The target was ClpX from Bacteroidota, the ATP-binding subunit of the Clp protease, and the sequence used may be just one domain of it.

Target sequence: MPVLTYLHPLDRKALRTILTEPKNALVKQYHKLFDLDGVKLKIEDEVLDYIVDTSIEYKLGARGLRSICEAIMVDAMYETPSQAKKSLVIKLDYAKKKIDKFTGILAASA

The binder was an antibody Fv, starting from: VH: QVQLVQSGAEVKKPGASVKVSCKASGYNLNDYLMHWVRQAPGQGLEWMGETFDGDDDITYNEKFKGKATMTRDTSTSTAYMELSSLRSEDTAVYYCTIDENYYSPDFYWGQGTLVTVSS VL: DIVMTQTPLSLSVTPGQPASISCRSSQSLIIRRGDNMLEWYLQKPGQSPKLLIYKASNRISGVPDRFSGSGSGTDFTLKISRVEAEDVGVYYCFQDYRKPGTFGQGTKLEIK

A model of the two together, with the target as the first chain:
């Protein structure tokens, strides 16, 4: 039977598109949230890829993108109002720490 | 030790152009919001614009659109501001500055670059 | 553009006495979450400007506690409880609420 399972690359591209491209994409929502506080947000491309790959690895799908983004962003959003900072760059080492803590809990529960 | 070191003073004739440089040591410029500020002799400060990561995130004060062009060269960790069609009222000290962010708690200003426009 | 008006433009103070500088904006500087996007800078003679106060009332680390900022909306004040010789220079308020960001005219602080 020609059940060709190349959906992983297609799922990856689709998840990446969902994360960044629609008008209500999660990345755009976070840009707007930080903009309300006067903070310019940049998420490095390898972080976006890592978010998508994590969702695929743990079989969380498109809905998992929100939970993974929250794992990265919650501390920064909590801290920003009390500081002078006018920009935030989410780099891979920071994102990995936040995501690995989150996924470590998931793995331990399984 | 992180510093913003600007290019030296310039004397130009009206109608010429000048390119002020701002070299960051110990920084990846792509990570930082940078501003340019000018100060005419004996006068106050004036915000000229800001840059943050790439072409889509450059904001000029409308007063300086067409006069100033702000660029970055990440390979040399250097930012530039070019002023075209210089006039005597463009005589000023020009500062670059970066704001604190989550990865660097420090604020830095360049030492300033005096541009003098005289005939 | 938002106009920032400082008063006085010049201030001469005996060492040890307080100083007060006013800054008024042409429109409110309060963002949605309630912060006032107003900064205070000091430019000491021959130096680049240096940030003292952000969001109207928060001191930058290393700024002495004799400096305090207050106010909200359109009216802001920088106070120095006991002026010292090192406080000499020009003080600027700056709004970062709307682009272009704009400075006040500056207030020159001198020692009598």
């Amino acid at each position: 039977m020609p059940v060709l399972t190349y959906l992983h690359p297609l799922d990856r591209k689709a998840l990446r598109t969902i994360l960044t491209e629609p008008k209500n994409a999660l990345v755009k929502q976070y840009h707007k949230l930080f903009d309300l506080d006067g903070v310019k947000l940049k998420i490095e491309d390898e972080v976006l890829d890592y978010i998508v790959d994590t969702s695929i690895e743990y079989k969380l799908g498109a809905r998992g993108l929100r939970s993974i983004c929250e794992a990265i962003m919650v501390d920064a959003m909590y801290e920003t109002p009390s500081q002078a900072k006018k920009s935030l760059v989410i780099k891979l080492d920071y994102a990995k720490k936040k995501i690995d803590k989150f996924t470590g809990i998931l793995a331990a529960s399984a | 030790q992180v510093q913003l070191v600007q290019s030296g003073a310039e004397v130009k004739k009206p109608g010429a152009s000048v390119k002020v440089s701002c070299k960051a040591s110990g920084y990846n410029l792509n990570d930082y919001l940078m501003h340019w500020v000018r100060q005419a002799p004996g006068q106050g400060l004036e915000w000229m614009g800001e840059t943050f990561d790439g072409d889509d995130d450059i904001t000029y004060n409308e007063k300086f659109k067409g006069k100033a062009t702000m660029t970055r060269d990440t390979s040399t960790s250097t930012a530039y501001m070019e002023l075209s069609s210089l006039r005597s009222e463009d005589t000023a000290v020009y500062y670059c500055t970066i704001d604190e962010n989550y990865y660097s708690p420090d604020f830095y200003w360049g030492q300033g670059t005096l541009v003098t426009v005289s005939s | 553009d938002i106009v920032m008006t400082q008063t006085p433009l010049s201030l001469s103070v005996t060492p040890g006495q307080p100083a007060s500088i006013s800054c008024r904006s042409s429109q409110s500087l309060i963002i949605r979450r309630g912060d006032n996007m107003l900064e205070w800078y000091l430019q000491k003679p021959g130096q680049s400007p240096k940030l003292l106060i952000y969001k109207a009332s928060n001191r930058i680390s290393g700024v002495p506690d004799r400096f305090s900022g207050s106010g909200s909306g359109t009216d802001f004040t920088l106070k120095i409880s006991r002026v010292e010789a090192e406080d000499v220079g020009v003080y600027y308020c700056f709004q970062d609420y709307r682009k272009p960001g704009t400075f006040g005219q500056g207030t020159k602080l001198e020692i009598k």

The site combined helix residues such as L36, D37 and P81, strands bearing K40, K42 and V89, and the loop from Q83 to K86, with E44 and K91 alongside. Binder residues are marked VH or VL, all others belong to the target, and numbering runs sequentially along each chain. Every structure and outcome here was computed rather than measured. Each mutant was built on the current lead and compared with it.

## Mutant 1

VL R33Y left predicted binding about the same. In CDR-L1, the arginine had lain against P81 and formed a salt bridge with D37, whereas tyrosine only rested on D37. The bridge seemed dispensable, and the starting design remained the lead.

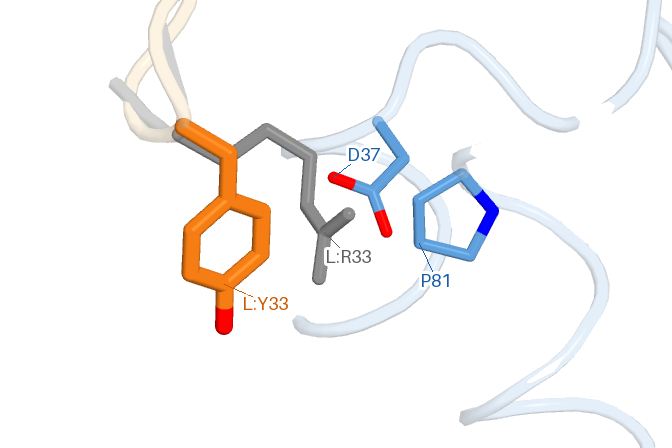
VL R33Y beside D37 and P81, with the old side chain gray, the new one orange and target residues blue. Only one of the repeated predictions is pictured each time, with dashes for its possible hydrogen bonds; only those that persist from model to model count as bonds in the text.

## Mutant 2

VH F52Y + VH Y102E was predicted to bind far worse. VH F52 in CDR-H2 had covered K40, K42, S87 and V89, while VH Y102 in CDR-H3 had met K85 and L88. The mutant could not be placed reliably, so no new contacts explained the loss, and neither replacement could be singled out.

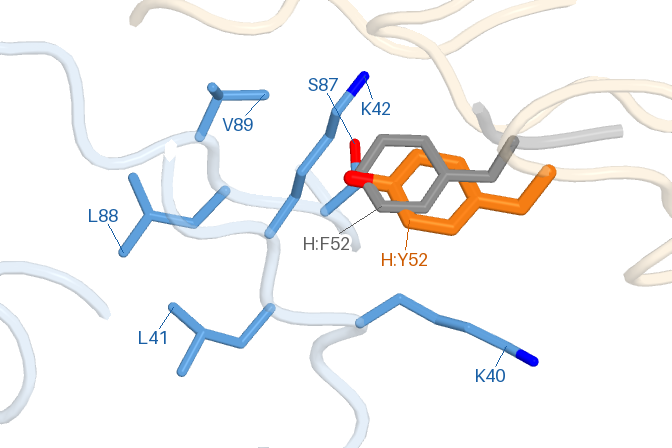
VH F52Y with target residues K40 to K42 and S87 to V89.

## Mutant 3

VH D53Y was predicted to improve binding. The CDR-H2 aspartate had formed a salt bridge with K42. Tyrosine kept touching K42, extended to V89 and E44, and hydrogen-bonded to E44, while VH D56 took up the K42 bridge. The ring probably added surface without sacrificing the charge pairing. This became the current lead.

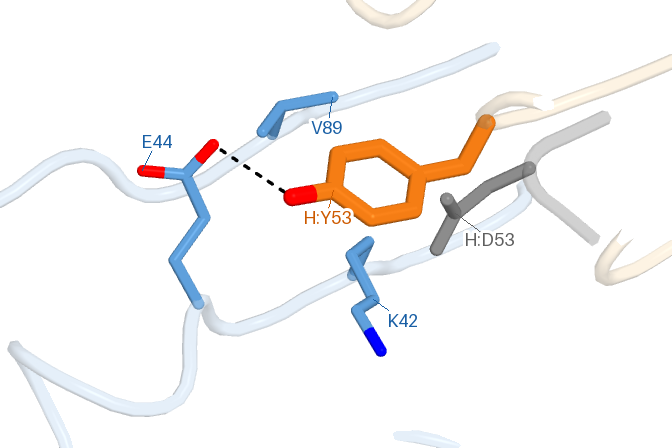
VH D53Y with target K42, E44 and V89.

## Mutant 4

With VH N101T, the modelled interaction hardly changed. Both side chains only grazed K85 and S87 from CDR-H3. Elsewhere, VH D99 gained a salt bridge with K86 and VH D57 lost its packing against K40. The replacement was not kept.

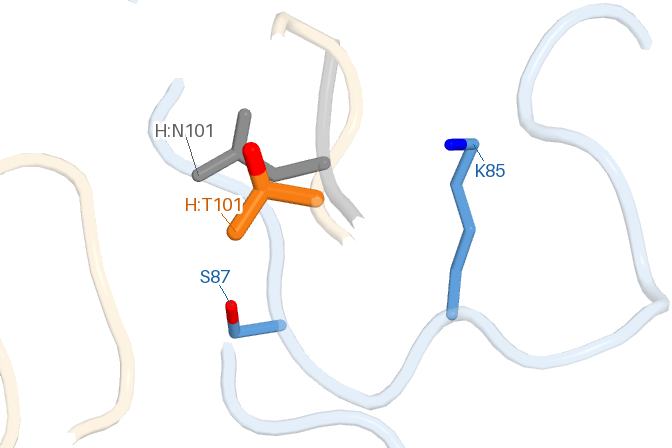
VH N101T near target K85 and S87.

## Mutant 5

VL E39T + VL K55L was disfavored by the calculation. Threonine gave up a salt bridge with K86, and leucine in CDR-L2 lost the lysine's hydrogen bonds to the backbone of P81 and Q83. The binder also shifted on the target. Either loss of a polar anchor could have been responsible, and both original residues stayed.

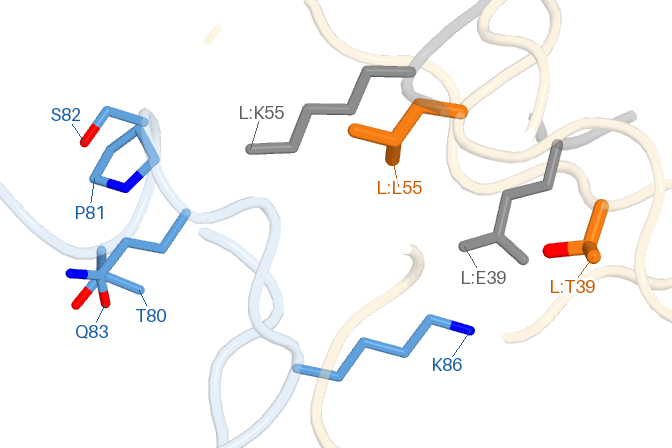
VL E39T + VL K55L with target T80 to Q83 and K86.

## Mutant 6

VH L33F was a far poorer predicted binder. The CDR-H1 leucine had sat against K40 and K86, and phenylalanine yielded no trustworthy pose. A rigid ring may have been too bulky between those lysines, though no modelled contacts could confirm it.

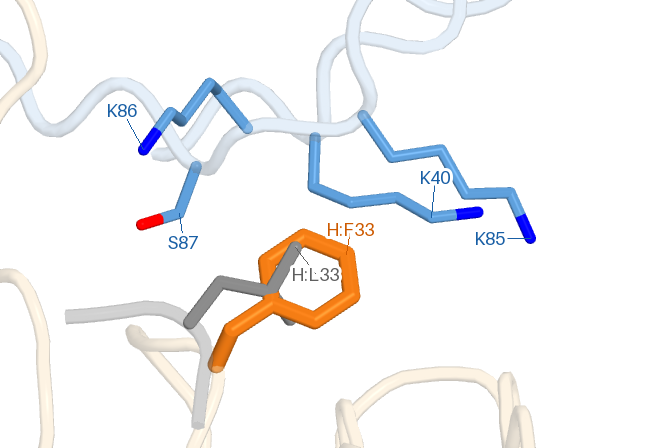
VH L33F with target K40, K85, K86 and S87.

## Mutant 7

VL I31W weakened the modelled interaction. The CDR-L1 isoleucine had rested on D37. Tryptophan instead touched L36 and hydrogen-bonded to the backbone of D35 and L36, but VH F52 lost contact with L41 and VH D56 lost its K42 bridge. The larger ring may have bought local contacts at the expense of the fit elsewhere.

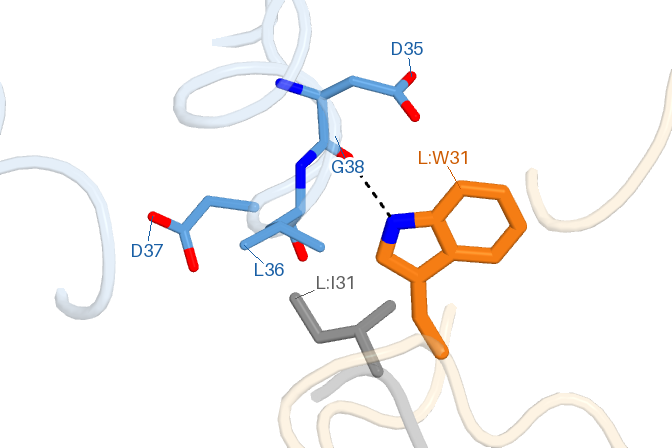
VL I31W beside target residues D35 to G38.

## Mutant 8

VH E100A was favored by the calculation. The CDR-H3 glutamate had formed a salt bridge with K85, whereas alanine made a backbone-to-backbone hydrogen bond with K86. VH N101 gained contact with S87, VH F107 with K86, and VH Y102 bonded to the A76 backbone, although VH L33 lost touch with K86. A smaller side chain probably let the loop settle more closely. This mutant took over as the current lead.

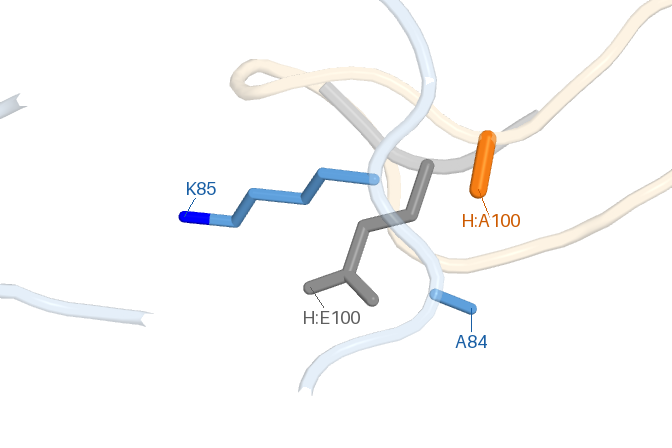
VH E100A with target A84 and K85.

## Mutant 9

VH N28S made no appreciable difference to predicted binding. The CDR-H1 asparagine had only brushed K91, and serine had no lasting contact, suggesting a peripheral position. The lead stood.

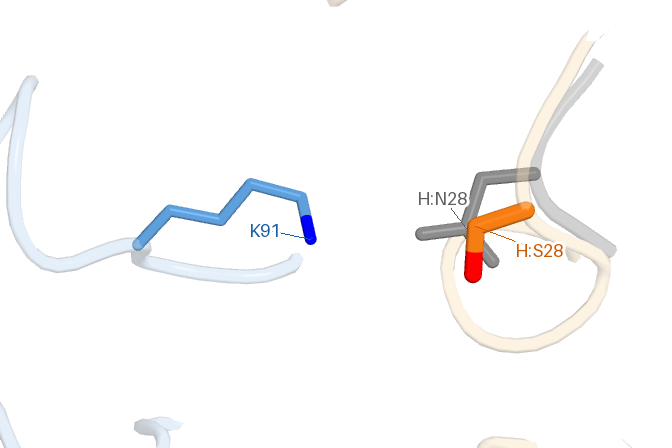
VH N28S near target K91.

## Mutant 10

The calculation rated VL R33G + VL D35E about level with the current lead. Glycine removed the arginine's D37 salt bridge, P81 contact and hydrogen bond to the M77 backbone. Glutamate, like aspartate, scarcely reached P81. As with the earlier tyrosine, losing VL R33 appeared tolerable, but neither replacement was kept.

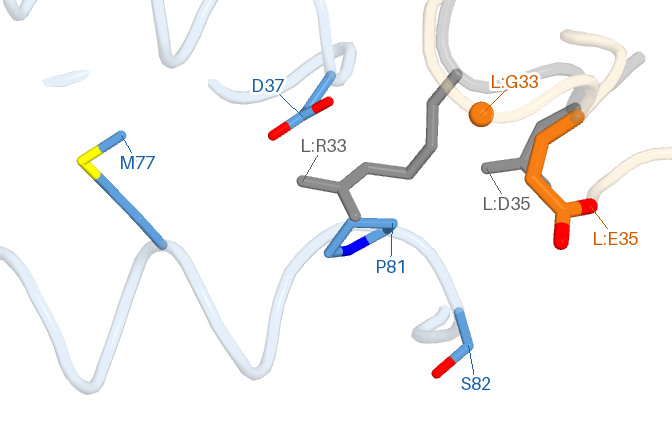
VL R33G + VL D35E with target D37, M77, P81 and S82.

## Mutant 11

VH Y102E + VL D35Y was predicted to bind better. VH Y102 had touched V39, A76, K85 and L88 and made backbone hydrogen bonds, all of which glutamate traded for a hydrogen bond to the V89 backbone. VL Y35 lay against P81 and S82, where aspartate had hardly reached. VH A100 lost its K86 bond, while VH L33 regained contact with K86.

A ring against proline is a plausible source of gain, but the two effects were not separated. Both replacements entered the current lead. That VH Y102E was accommodated here cast suspicion on VH F52Y in mutant 2, although the background differed.

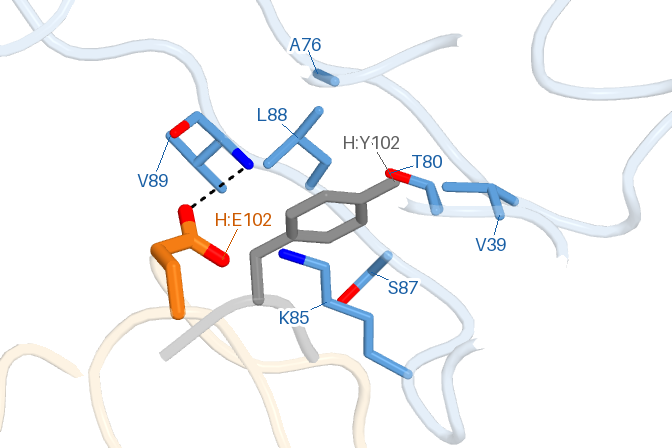
VH Y102E with target V39, A76, T80, K85 and S87 to V89.

## Mutant 12

VH F107N was essentially neutral in the calculation. Asparagine lost the CDR-H3 ring's contact with A84, but VH A100 picked up that residue and VH D99 met K86, perhaps compensating. The lead was unchanged.

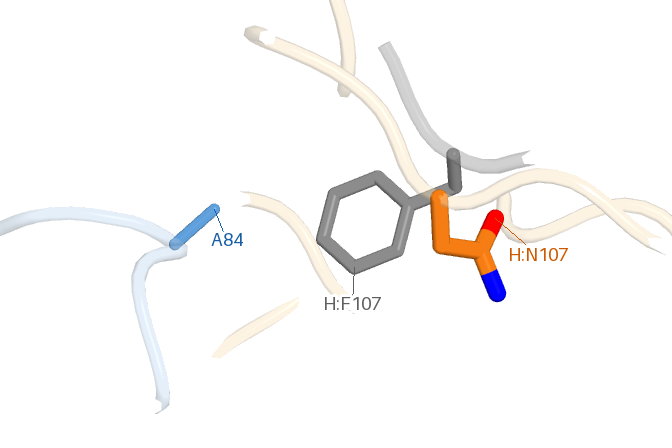
VH F107N near target A84.

## Mutant 13

VH Y53D + VL Y35D was predicted to impair binding greatly. Restoring the aspartates recovered the VH D53 salt bridge with K42 but gave up the rings' contacts with E44, V89 and S82 and most of that with P81. This agreed with mutant 3, though the share owed to VL position 35 remained unknown. Both tyrosines stayed.

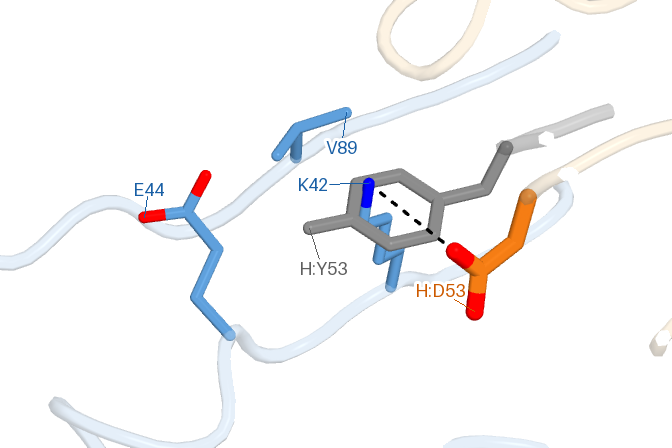
VH Y53D with target K42, E44 and V89.

## Mutant 14

For VH Y53E + VH D57N, the modelled interaction got weaker. Glutamate touched K42 but lost E44 and V89, and neutral asparagine gave up the K40 salt bridge. Either could have mattered, although an acid at VH position 53 again fared worse than tyrosine. The pair was discarded.

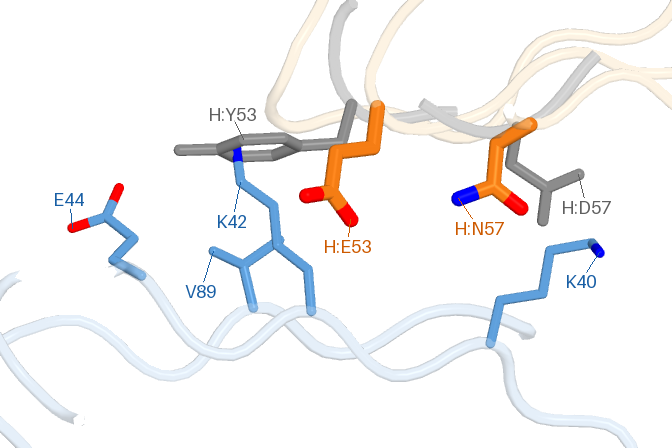
VH Y53E + VH D57N with target K40, K42, E44 and V89.

## Mutant 15

VL Y54L was predicted to bind worse. This framework tyrosine had spanned Q83 and A84. Leucine reached only A84, and VL D96 lost its packing against K86, suggesting that the broader ring helped seat the target loop. Tyrosine was retained.

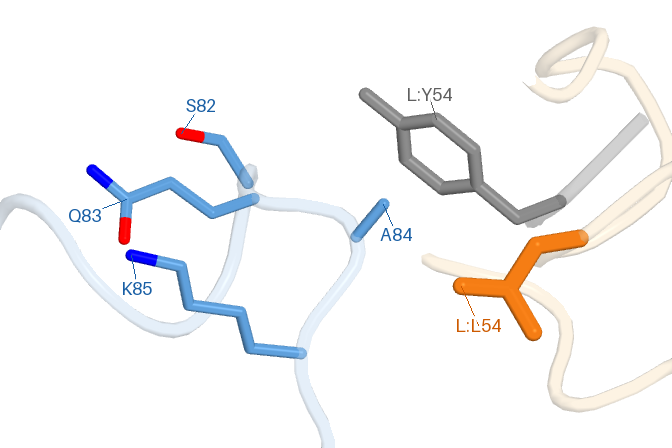
VL Y54L beside target residues S82 to K85.

## What the predictions favored

The best design was mutant 11, carrying VH D53Y + VH E100A + VH Y102E + VL D35Y. It was a far better predicted binder than the start, with a moderately confident modelled interface.

Final sequences: VH: QVQLVQSGAEVKKPGASVKVSCKASGYNLNDYLMHWVRQAPGQGLEWMGETFYGDDDITYNEKFKGKATMTRDTSTSTAYMELSSLRSEDTAVYYCTIDANEYSPDFYWGQGTLVTVSS VL: DIVMTQTPLSLSVTPGQPASISCRSSQSLIIRRGYNMLEWYLQKPGQSPKLLIYKASNRISGVPDRFSGSGSGTDFTLKISRVEAEDVGVYYCFQDYRKPGTFGQGTKLEIK

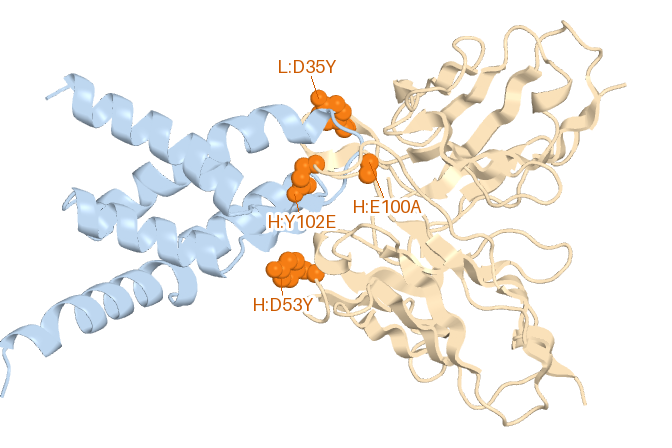
The final complex, with the target pale blue, the binder pale orange and side chains that differ from the start as orange spheres.

The predictions favored aromatic rings on the target's exposed strands and loop. Tyrosine at VH 53, beside VH F52, covered K42, E44 and V89, and VL Y54 covered Q83 and A84. VL Y35 on P81 and glutamate at VH 102 were supported only as a pair. VH 100 did better with a small side chain than with an acid bridging to K85.

Acidic partners surrounded two lysines: VH E50 and VH D57 at K40, and VL E39 and VL D96 at K86. VL K55 held the backbone of P81 and Q83. None was tested alone, but mutants that removed VH D57, or VL E39 with VL K55, were disfavored. VH positions 28, 101 and 107 and VL position 33 tolerated the replacements tried.

The calculations argued against bulky rings in place of VH L33 or VL I31, acids at VH 53, leucine at VL 54 and, less certainly, tyrosine at VH 52.